Designing a minibinder against human glutaredoxin-2

The target is the glutaredoxin domain of human mitochondrial glutaredoxin-2: VNQIQETISDNCVVIFSKTSCSYCTMAKKLFHDMNVNYKVVELDLLEYGNQFQDALYKMTGERTVPRIFVNGTFIGGATDTHRLHKEGKLLPLVHQCYLKK

The starting binder, the first parent sequence, is: SAIYRELAQMKTWATELRSDLRSGAIPPDDAEVLIDWVGDSLEAVERKMEAAGGAGVSEASRALYELVRRMVEDLRKEIKARLEEERRRNQ

Co-folded model of the target and the binder:
């Protein structure tokens, strides 16, 4: 839990992912094509990945991957992120990371 | 090539989406969103292929594009049929 909060605080875009997940790969490609730096945490490569998923479930309401955070805020999974992109709302959220508050 | 790798990736996406739909791991409503996303990605690659011109696109890439295009079309129809059937049952 502390590691999750630290990661999402330290990185503008964080994708909690599994290496075997196509929906995760789709999300990674989206940010890559937008020229957005993103941090990936591959839960299937972590010794305690199930505990990470349990914590993410408590934080987000679902255990599924991907779980995607922008500027410390959960924005959803793959379908939610795509919807934001199609509506032109995803990139503005990313740009908020670089604005002084 | 970059075009070939993108197409191979989309083939993987479509294949796994089809498997998840048929197994019940993903509801048809969510599958519709995801297949539209694959379709949008394929259109972007198509534009790259057009920009590269005939000589800039390998025969293997063209063949893979047509395969993926057909996969996406077929899966859209399957999803649409499942949504239509679900609507009829709920009436």
């Amino acid at each position: 839990v502390n590691q999750i909060q630290e990661t999402i605080s330290d990185n503008c875009v964080v994708i909690f992912s599994k290496t075997s997940c196509s929906y995760c790969t789709m999300a990674k490609k989206l940010f890559h094509d937008m020229n957005v730096n993103y941090k990936v945490v591959e839960l299937d490569l972590l010794e305690y990945g199930n505990q990470f998923q349990d914590a993410l479930y408590k934080m987000t309401g679902e255990r599924t991957v991907p779980r995607i955070f922008v500027n410390g805020t959960f924005i959803g999974g793959a379908t939610d992120t795509h919807r934001l992109h199609k509506e032109g709302k995803l990139l503005p959220l990313v740009h908020q990371c670089y604005l002084k508050k | 090539s970059a075009i070939y790798r993108e197409l191979a990736q989309m083939k993987t996406w479509a294949t796994e989406l089809r498997s998840d739909l048929r197994s019940g791991a993903i509801p048809p409503d969510d599958a519709e969103v995801l297949i539209d996303w694959v379709g949008d990605s394929l259109e972007a690659v198509e534009r790259k292929m057009e920009a590269a011109g005939g000589a800039g696109v390998s025969e293997a890439s063209r063949a893979l594009y047509e395969l993926v295009r057909r996969m996406v079309e077929d899966l859209r129809k399957e999803i649409k049929a499942r949504l239509e059937e679900e609507r009829r049952r709920n009436q």

All structures and binding effects here are predicted by computer rather than measured in a laboratory.

Q: Binder Val33 rests against target Thr79. Does swapping valine 33 to methionine give better affinity than the parent sequence has?

A: No, predicted affinity is about equal, and the parent stays. Methionine also reaches target Arg83, but contacts lost along the binder's first helix may offset that.

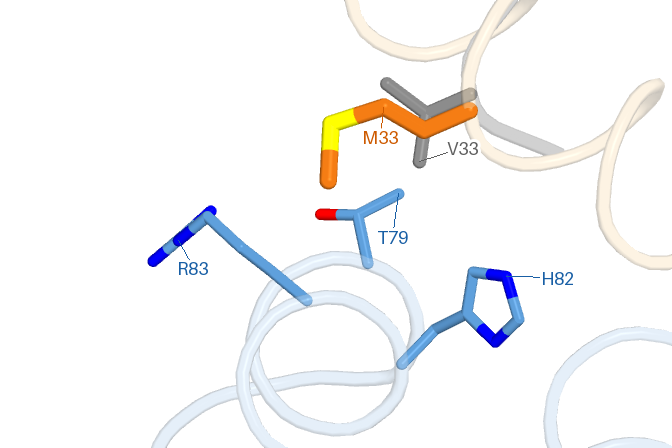
Valine 33 to methionine, with the old side chain gray, the new one orange and target Thr79, His82 and Arg83 blue. Throughout, dashed lines are the polar contacts of just the one model drawn; a bond that most other predictions lack is treated as absent in the text.

Q: Binder Leu34 touches target Tyr23 and Thr79, while binder Trp37 meets target Met26, Ala27, Leu30, Ala78 and His82. How does swapping leucine 34 to glutamate and tryptophan 37 to asparagine affect binding?

A: Negative, with a large predicted loss. This design cannot be placed reliably on the target, so its contacts are unknown. Two polar replacements probably suit this largely nonpolar surface poorly.

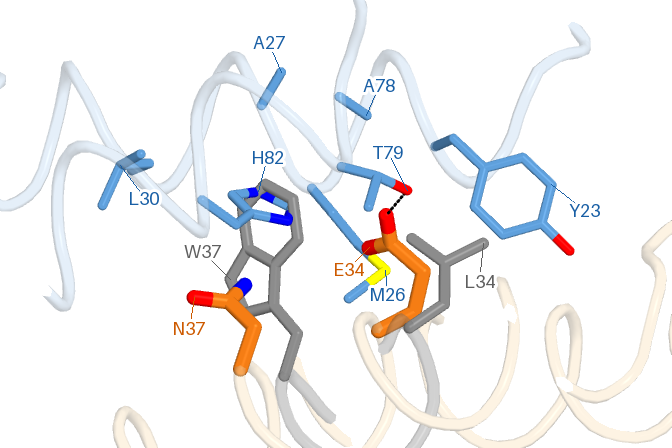
Leucine 34 to glutamate and tryptophan 37 to asparagine, with target Tyr23, Met26 and His82.

Q: Binder Trp37 lies against two target helices, around Met26 and His82. Would you expect swapping tryptophan 37 to alanine to destabilise the complex?

A: No, the complex is predicted to be greatly stabilised, and this design becomes the parent sequence. Alanine touches only target His82, but binder Trp13 gains hydrogen bonds to target Thr25 and the Ser22 backbone, and binder Asp30 forms a salt bridge with target Arg83. Removing the bulky ring may let the binder seat better.

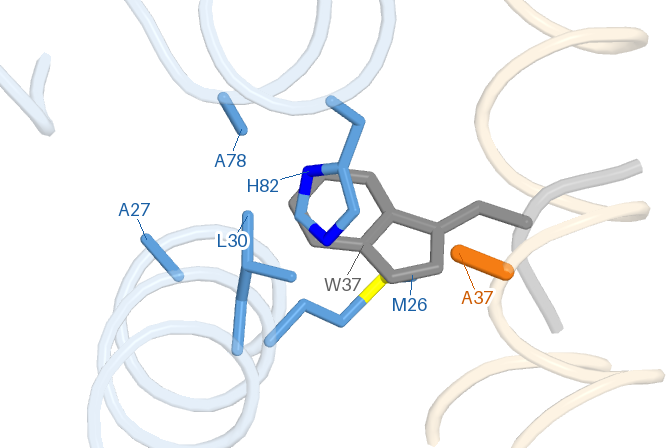
Tryptophan 37 to alanine, with target Met26, Leu30 and His82.

Q: Binder Leu34 now sits among target Tyr23, Met26, Ala78 and His82. Does swapping leucine 34 to phenylalanine improve on the parent's affinity?

A: No, predicted affinity is poorer. Phenylalanine adds target Thr79, but binder Val33 and Ala37 lose target Thr79 and His82, respectively. The rigid ring may crowd its neighbours.

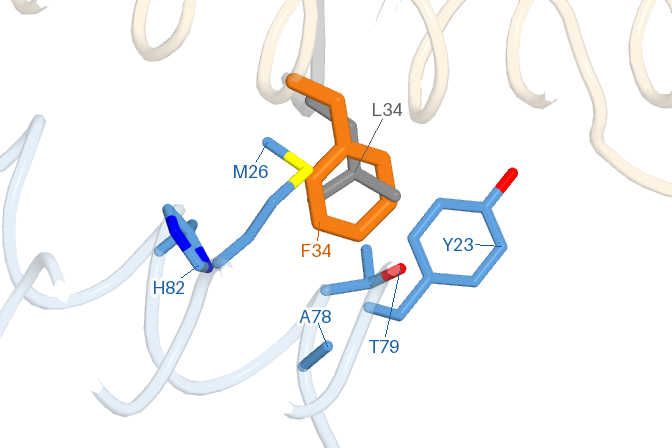
Leucine 34 to phenylalanine, with target Tyr23, Thr79 and His82.

Q: Binder Trp13 covers target Ser22, Thr25, Met26 and Lys29, and binder Glu16 hydrogen-bonds to that serine. What is the effect on binding of swapping tryptophan 13 to aspartate and glutamate 16 to valine?

A: Negative, by prediction. Both new residues touch target Ser22, where aspartate forms a hydrogen bond. Aspartate also keeps target Met26 but misses Thr25 and Lys29. Losing the broad ring is a plausible cause, though the swaps are not separated.

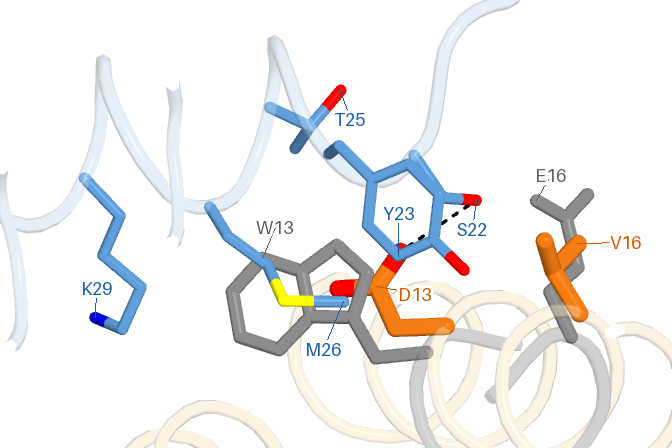
Tryptophan 13 to aspartate and glutamate 16 to valine, with target Ser22, Thr25 and Lys29.

Q: Binder Ala37 contacts only target His82. Would swapping alanine 37 to asparagine destabilise the complex?

A: Yes, the modelled complex is less stable. Asparagine reaches target Met26 and hydrogen-bonds to target His82, while binder Trp13 loses its bond to the target's Ser22 backbone. The new bond may not repay the cost of taking an amide out of water.

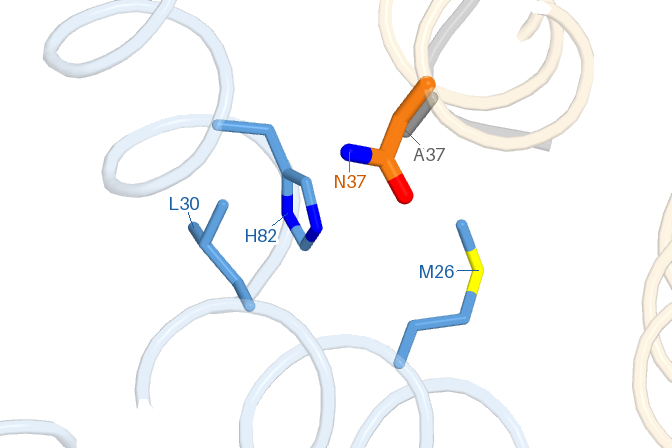
Alanine 37 to asparagine, with target Met26, Leu30 and His82.

Q: Binder Leu17 leans on target Tyr23. Does swapping leucine 17 to glutamine give better affinity than the parent has?

A: No, computed affinity is poorer. Glutamine still touches the tyrosine, but a polar side chain is probably a poorer partner for the aromatic ring.

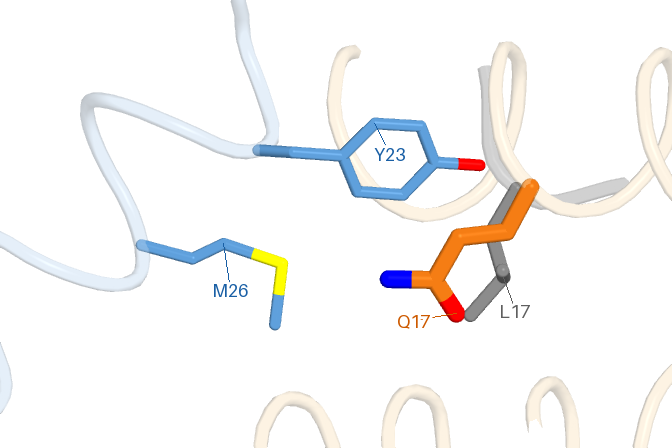
Leucine 17 to glutamine, with target Tyr23 and Met26.

Q: Binder Ala37 meets target His82, and binder Val38 only grazes target Met26. What does swapping alanine 37 to phenylalanine and valine 38 to isoleucine do to binding?

A: Positive, in the prediction, and this design becomes the parent sequence. Phenylalanine spans target Met26, Lys29, Leu30 and His82, and isoleucine settles against that methionine. Together they probably fill nonpolar space without tryptophan's bulk, though neither can take sole credit.

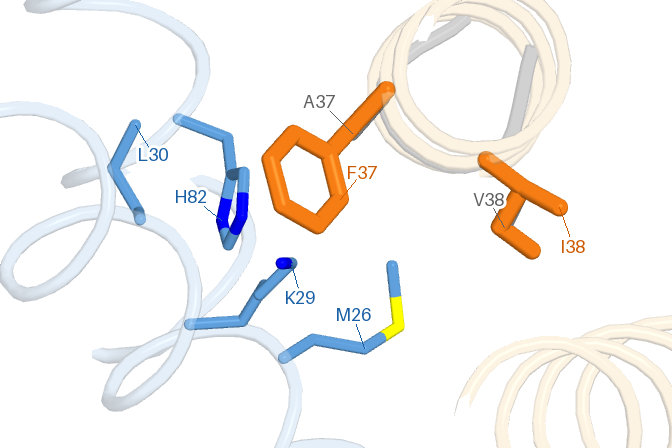
Alanine 37 to phenylalanine and valine 38 to isoleucine, with target Met26, Leu30 and His82.

Q: Binder Asp30 touches target Thr79 and pairs with target Arg83. Would you expect swapping aspartate 30 to tryptophan to destabilise the complex?

A: Yes, predicted stability falls. Tryptophan keeps the threonine contact but has no charge to offer the arginine, so the lost salt bridge is the likely cause.

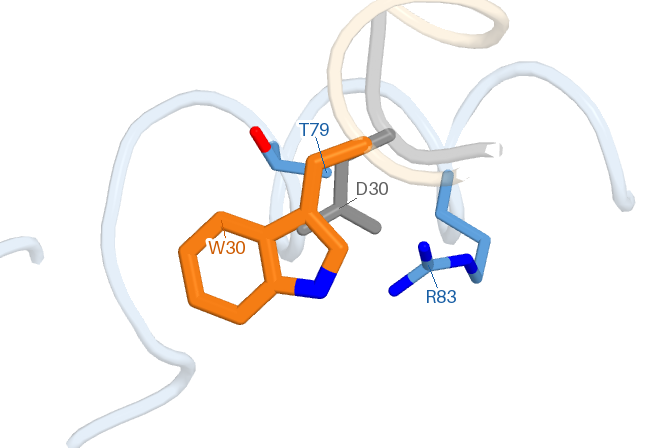
Aspartate 30 to tryptophan, with target Thr79 and Arg83.

Q: Binder Glu16 hydrogen-bonds to target Ser22, and binder Leu34 contacts target Tyr23, Met26 and His82. Does swapping glutamate 16 to aspartate and leucine 34 to methionine improve affinity?

A: Yes, predicted affinity is slightly better, making this design the parent sequence. Aspartate keeps the hydrogen bond, methionine adds target Ala78 and Thr79, and binder Ile26 reaches target Tyr23. Methionine's flexibility may help it fit, but either swap could be responsible.

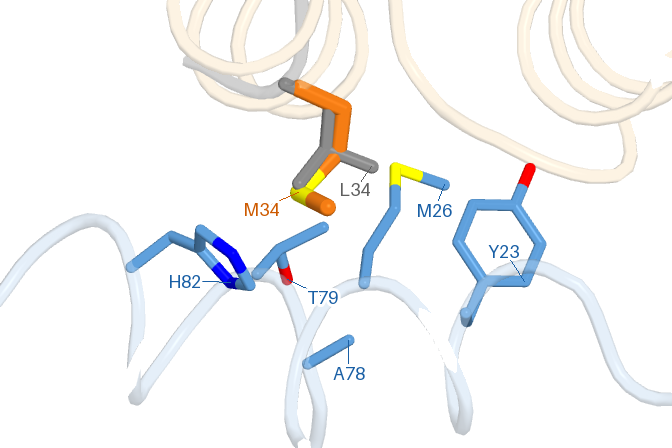
Leucine 34 to methionine, with target Tyr23, Ala78 and Thr79.

Q: Binder Phe37 lies across target Met26, Lys29, Leu30 and His82. What is the effect on binding of swapping phenylalanine 37 to tryptophan?

A: Negative, as modelled. Tryptophan trades target Lys29 for Ala27 and Ala78, while binder Asp20 and Ile26 lose their packing against target Tyr23. The larger ring again seems to disturb the fit elsewhere.

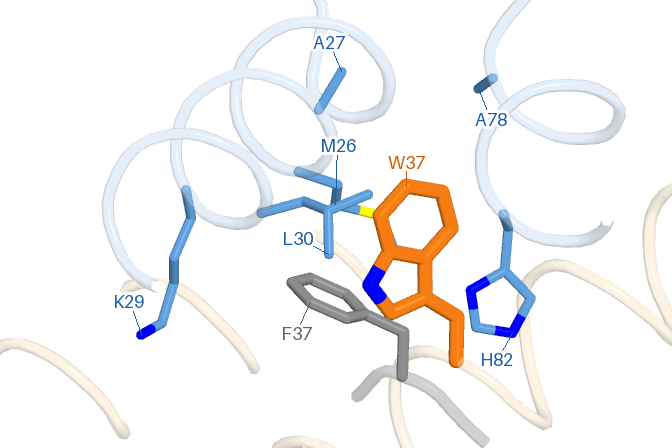
Phenylalanine 37 to tryptophan, with target Ala27, Lys29 and Ala78.

Q: Binder Asp20 rests on target Tyr23 and hydrogen-bonds to it. Would swapping aspartate 20 to tryptophan destabilise the complex?

A: Yes, the complex is predicted to be destabilised. Tryptophan touches target Ser22, Tyr23 and Met26, but the hydrogen bond disappears, and binder Ile26 and Met34 lose the tyrosine. The ring probably displaces better-placed contacts.

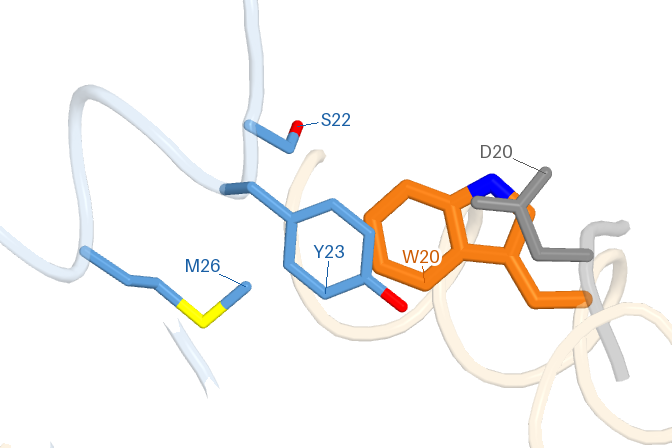
Aspartate 20 to tryptophan, with target Ser22, Tyr23 and Met26.

Q: Binder Phe37 bridges target Met26, Lys29, Leu30 and His82. Does swapping phenylalanine 37 to asparagine give better affinity than the parent has?

A: No, predicted affinity is poorer. Asparagine hydrogen-bonds to target His82 but gives up target Lys29 and Leu30, suggesting that nonpolar coverage matters more here than that bond.

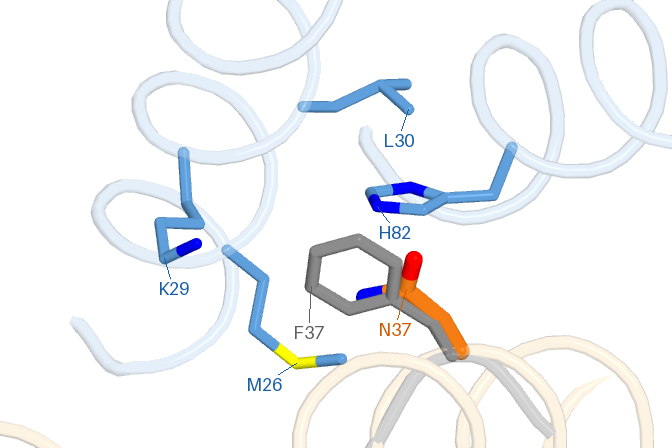
Phenylalanine 37 to asparagine, with target Lys29, Leu30 and His82.

Q: Binder Met34 nestles among target Tyr23, Met26, Ala78, Thr79 and His82, and binder Ile38 touches target Met26. How does swapping methionine 34 to arginine and isoleucine 38 to methionine affect binding?

A: Negative, and the predicted drop is large. Arginine retains only target Tyr23 and a hydrogen bond to target Thr79, while the new methionine still meets target Met26. A charge in a mostly nonpolar site is the likelier cause, though neither swap is tested alone.

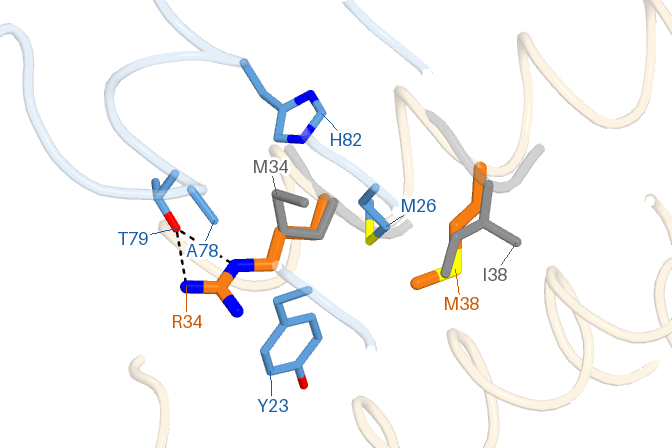
Methionine 34 to arginine and isoleucine 38 to methionine, with target Tyr23, Met26 and Thr79.

Q: Binder Asp16 hydrogen-bonds to target Ser22, and Ile26 in the binder's loop touches target Tyr23. Would you expect swapping aspartate 16 to valine and isoleucine 26 to leucine to destabilise the complex?

A: No, predicted stability is about the same, and the parent stays. Valine lies against target Ser22 and Tyr23, while leucine only brushes target Tyr23 and Thr79. Valine's packing may make up for the lost hydrogen bond.

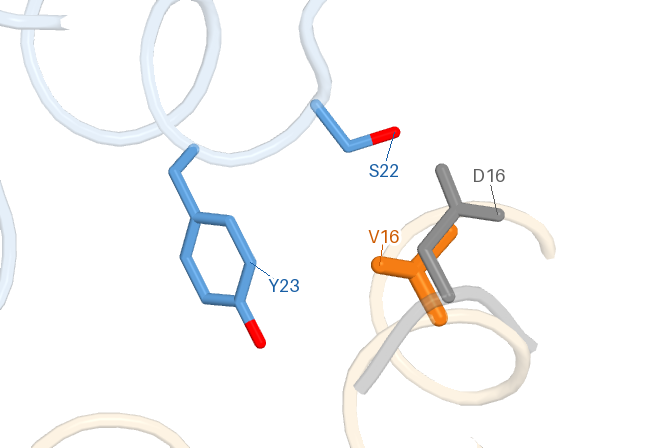
Aspartate 16 to valine, with target Ser22 and Tyr23.

The best design carries Asp16, Met34, Phe37 and Ile38, and is predicted to bind far better than the start: SAIYRELAQMKTWATDLRSDLRSGAIPPDDAEVMIDFIGDSLEAVERKMEAAGGAGVSEASRALYELVRRMVEDLRKEIKARLEEERRRNQ

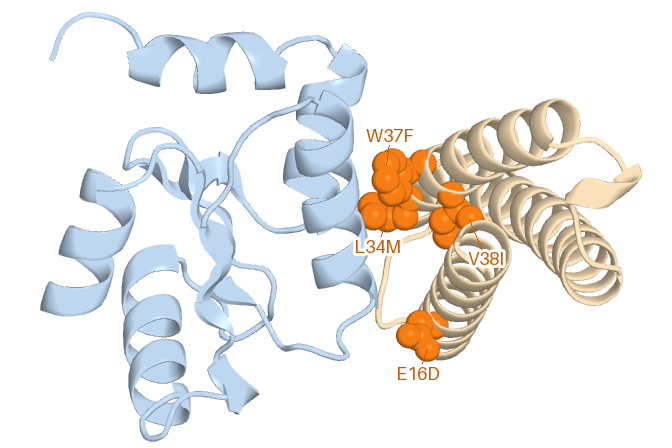
The final complex, with the target pale blue, the binder pale orange and side chains that differ from the start as orange spheres.

The predictions favor a nonpolar binder core facing target Met26 and His82: methionine or leucine at 34, and phenylalanine at 37 together with isoleucine at 38. Around it, they favor binder Trp13 across target Ser22, Thr25, Met26 and Lys29, binder Leu17 and a hydrogen-bonding Asp20 at target Tyr23, and a negatively charged binder Asp30 opposite target Arg83. Binder positions 16, 26 and 33 appear more tolerant.

They disfavor tryptophan at binder positions 20, 30 and 37, phenylalanine at 34, amides at 17 and 37, and probably charge at 34. Extra contacts from one side chain seem to be worth little when they unsettle the rest of the interface.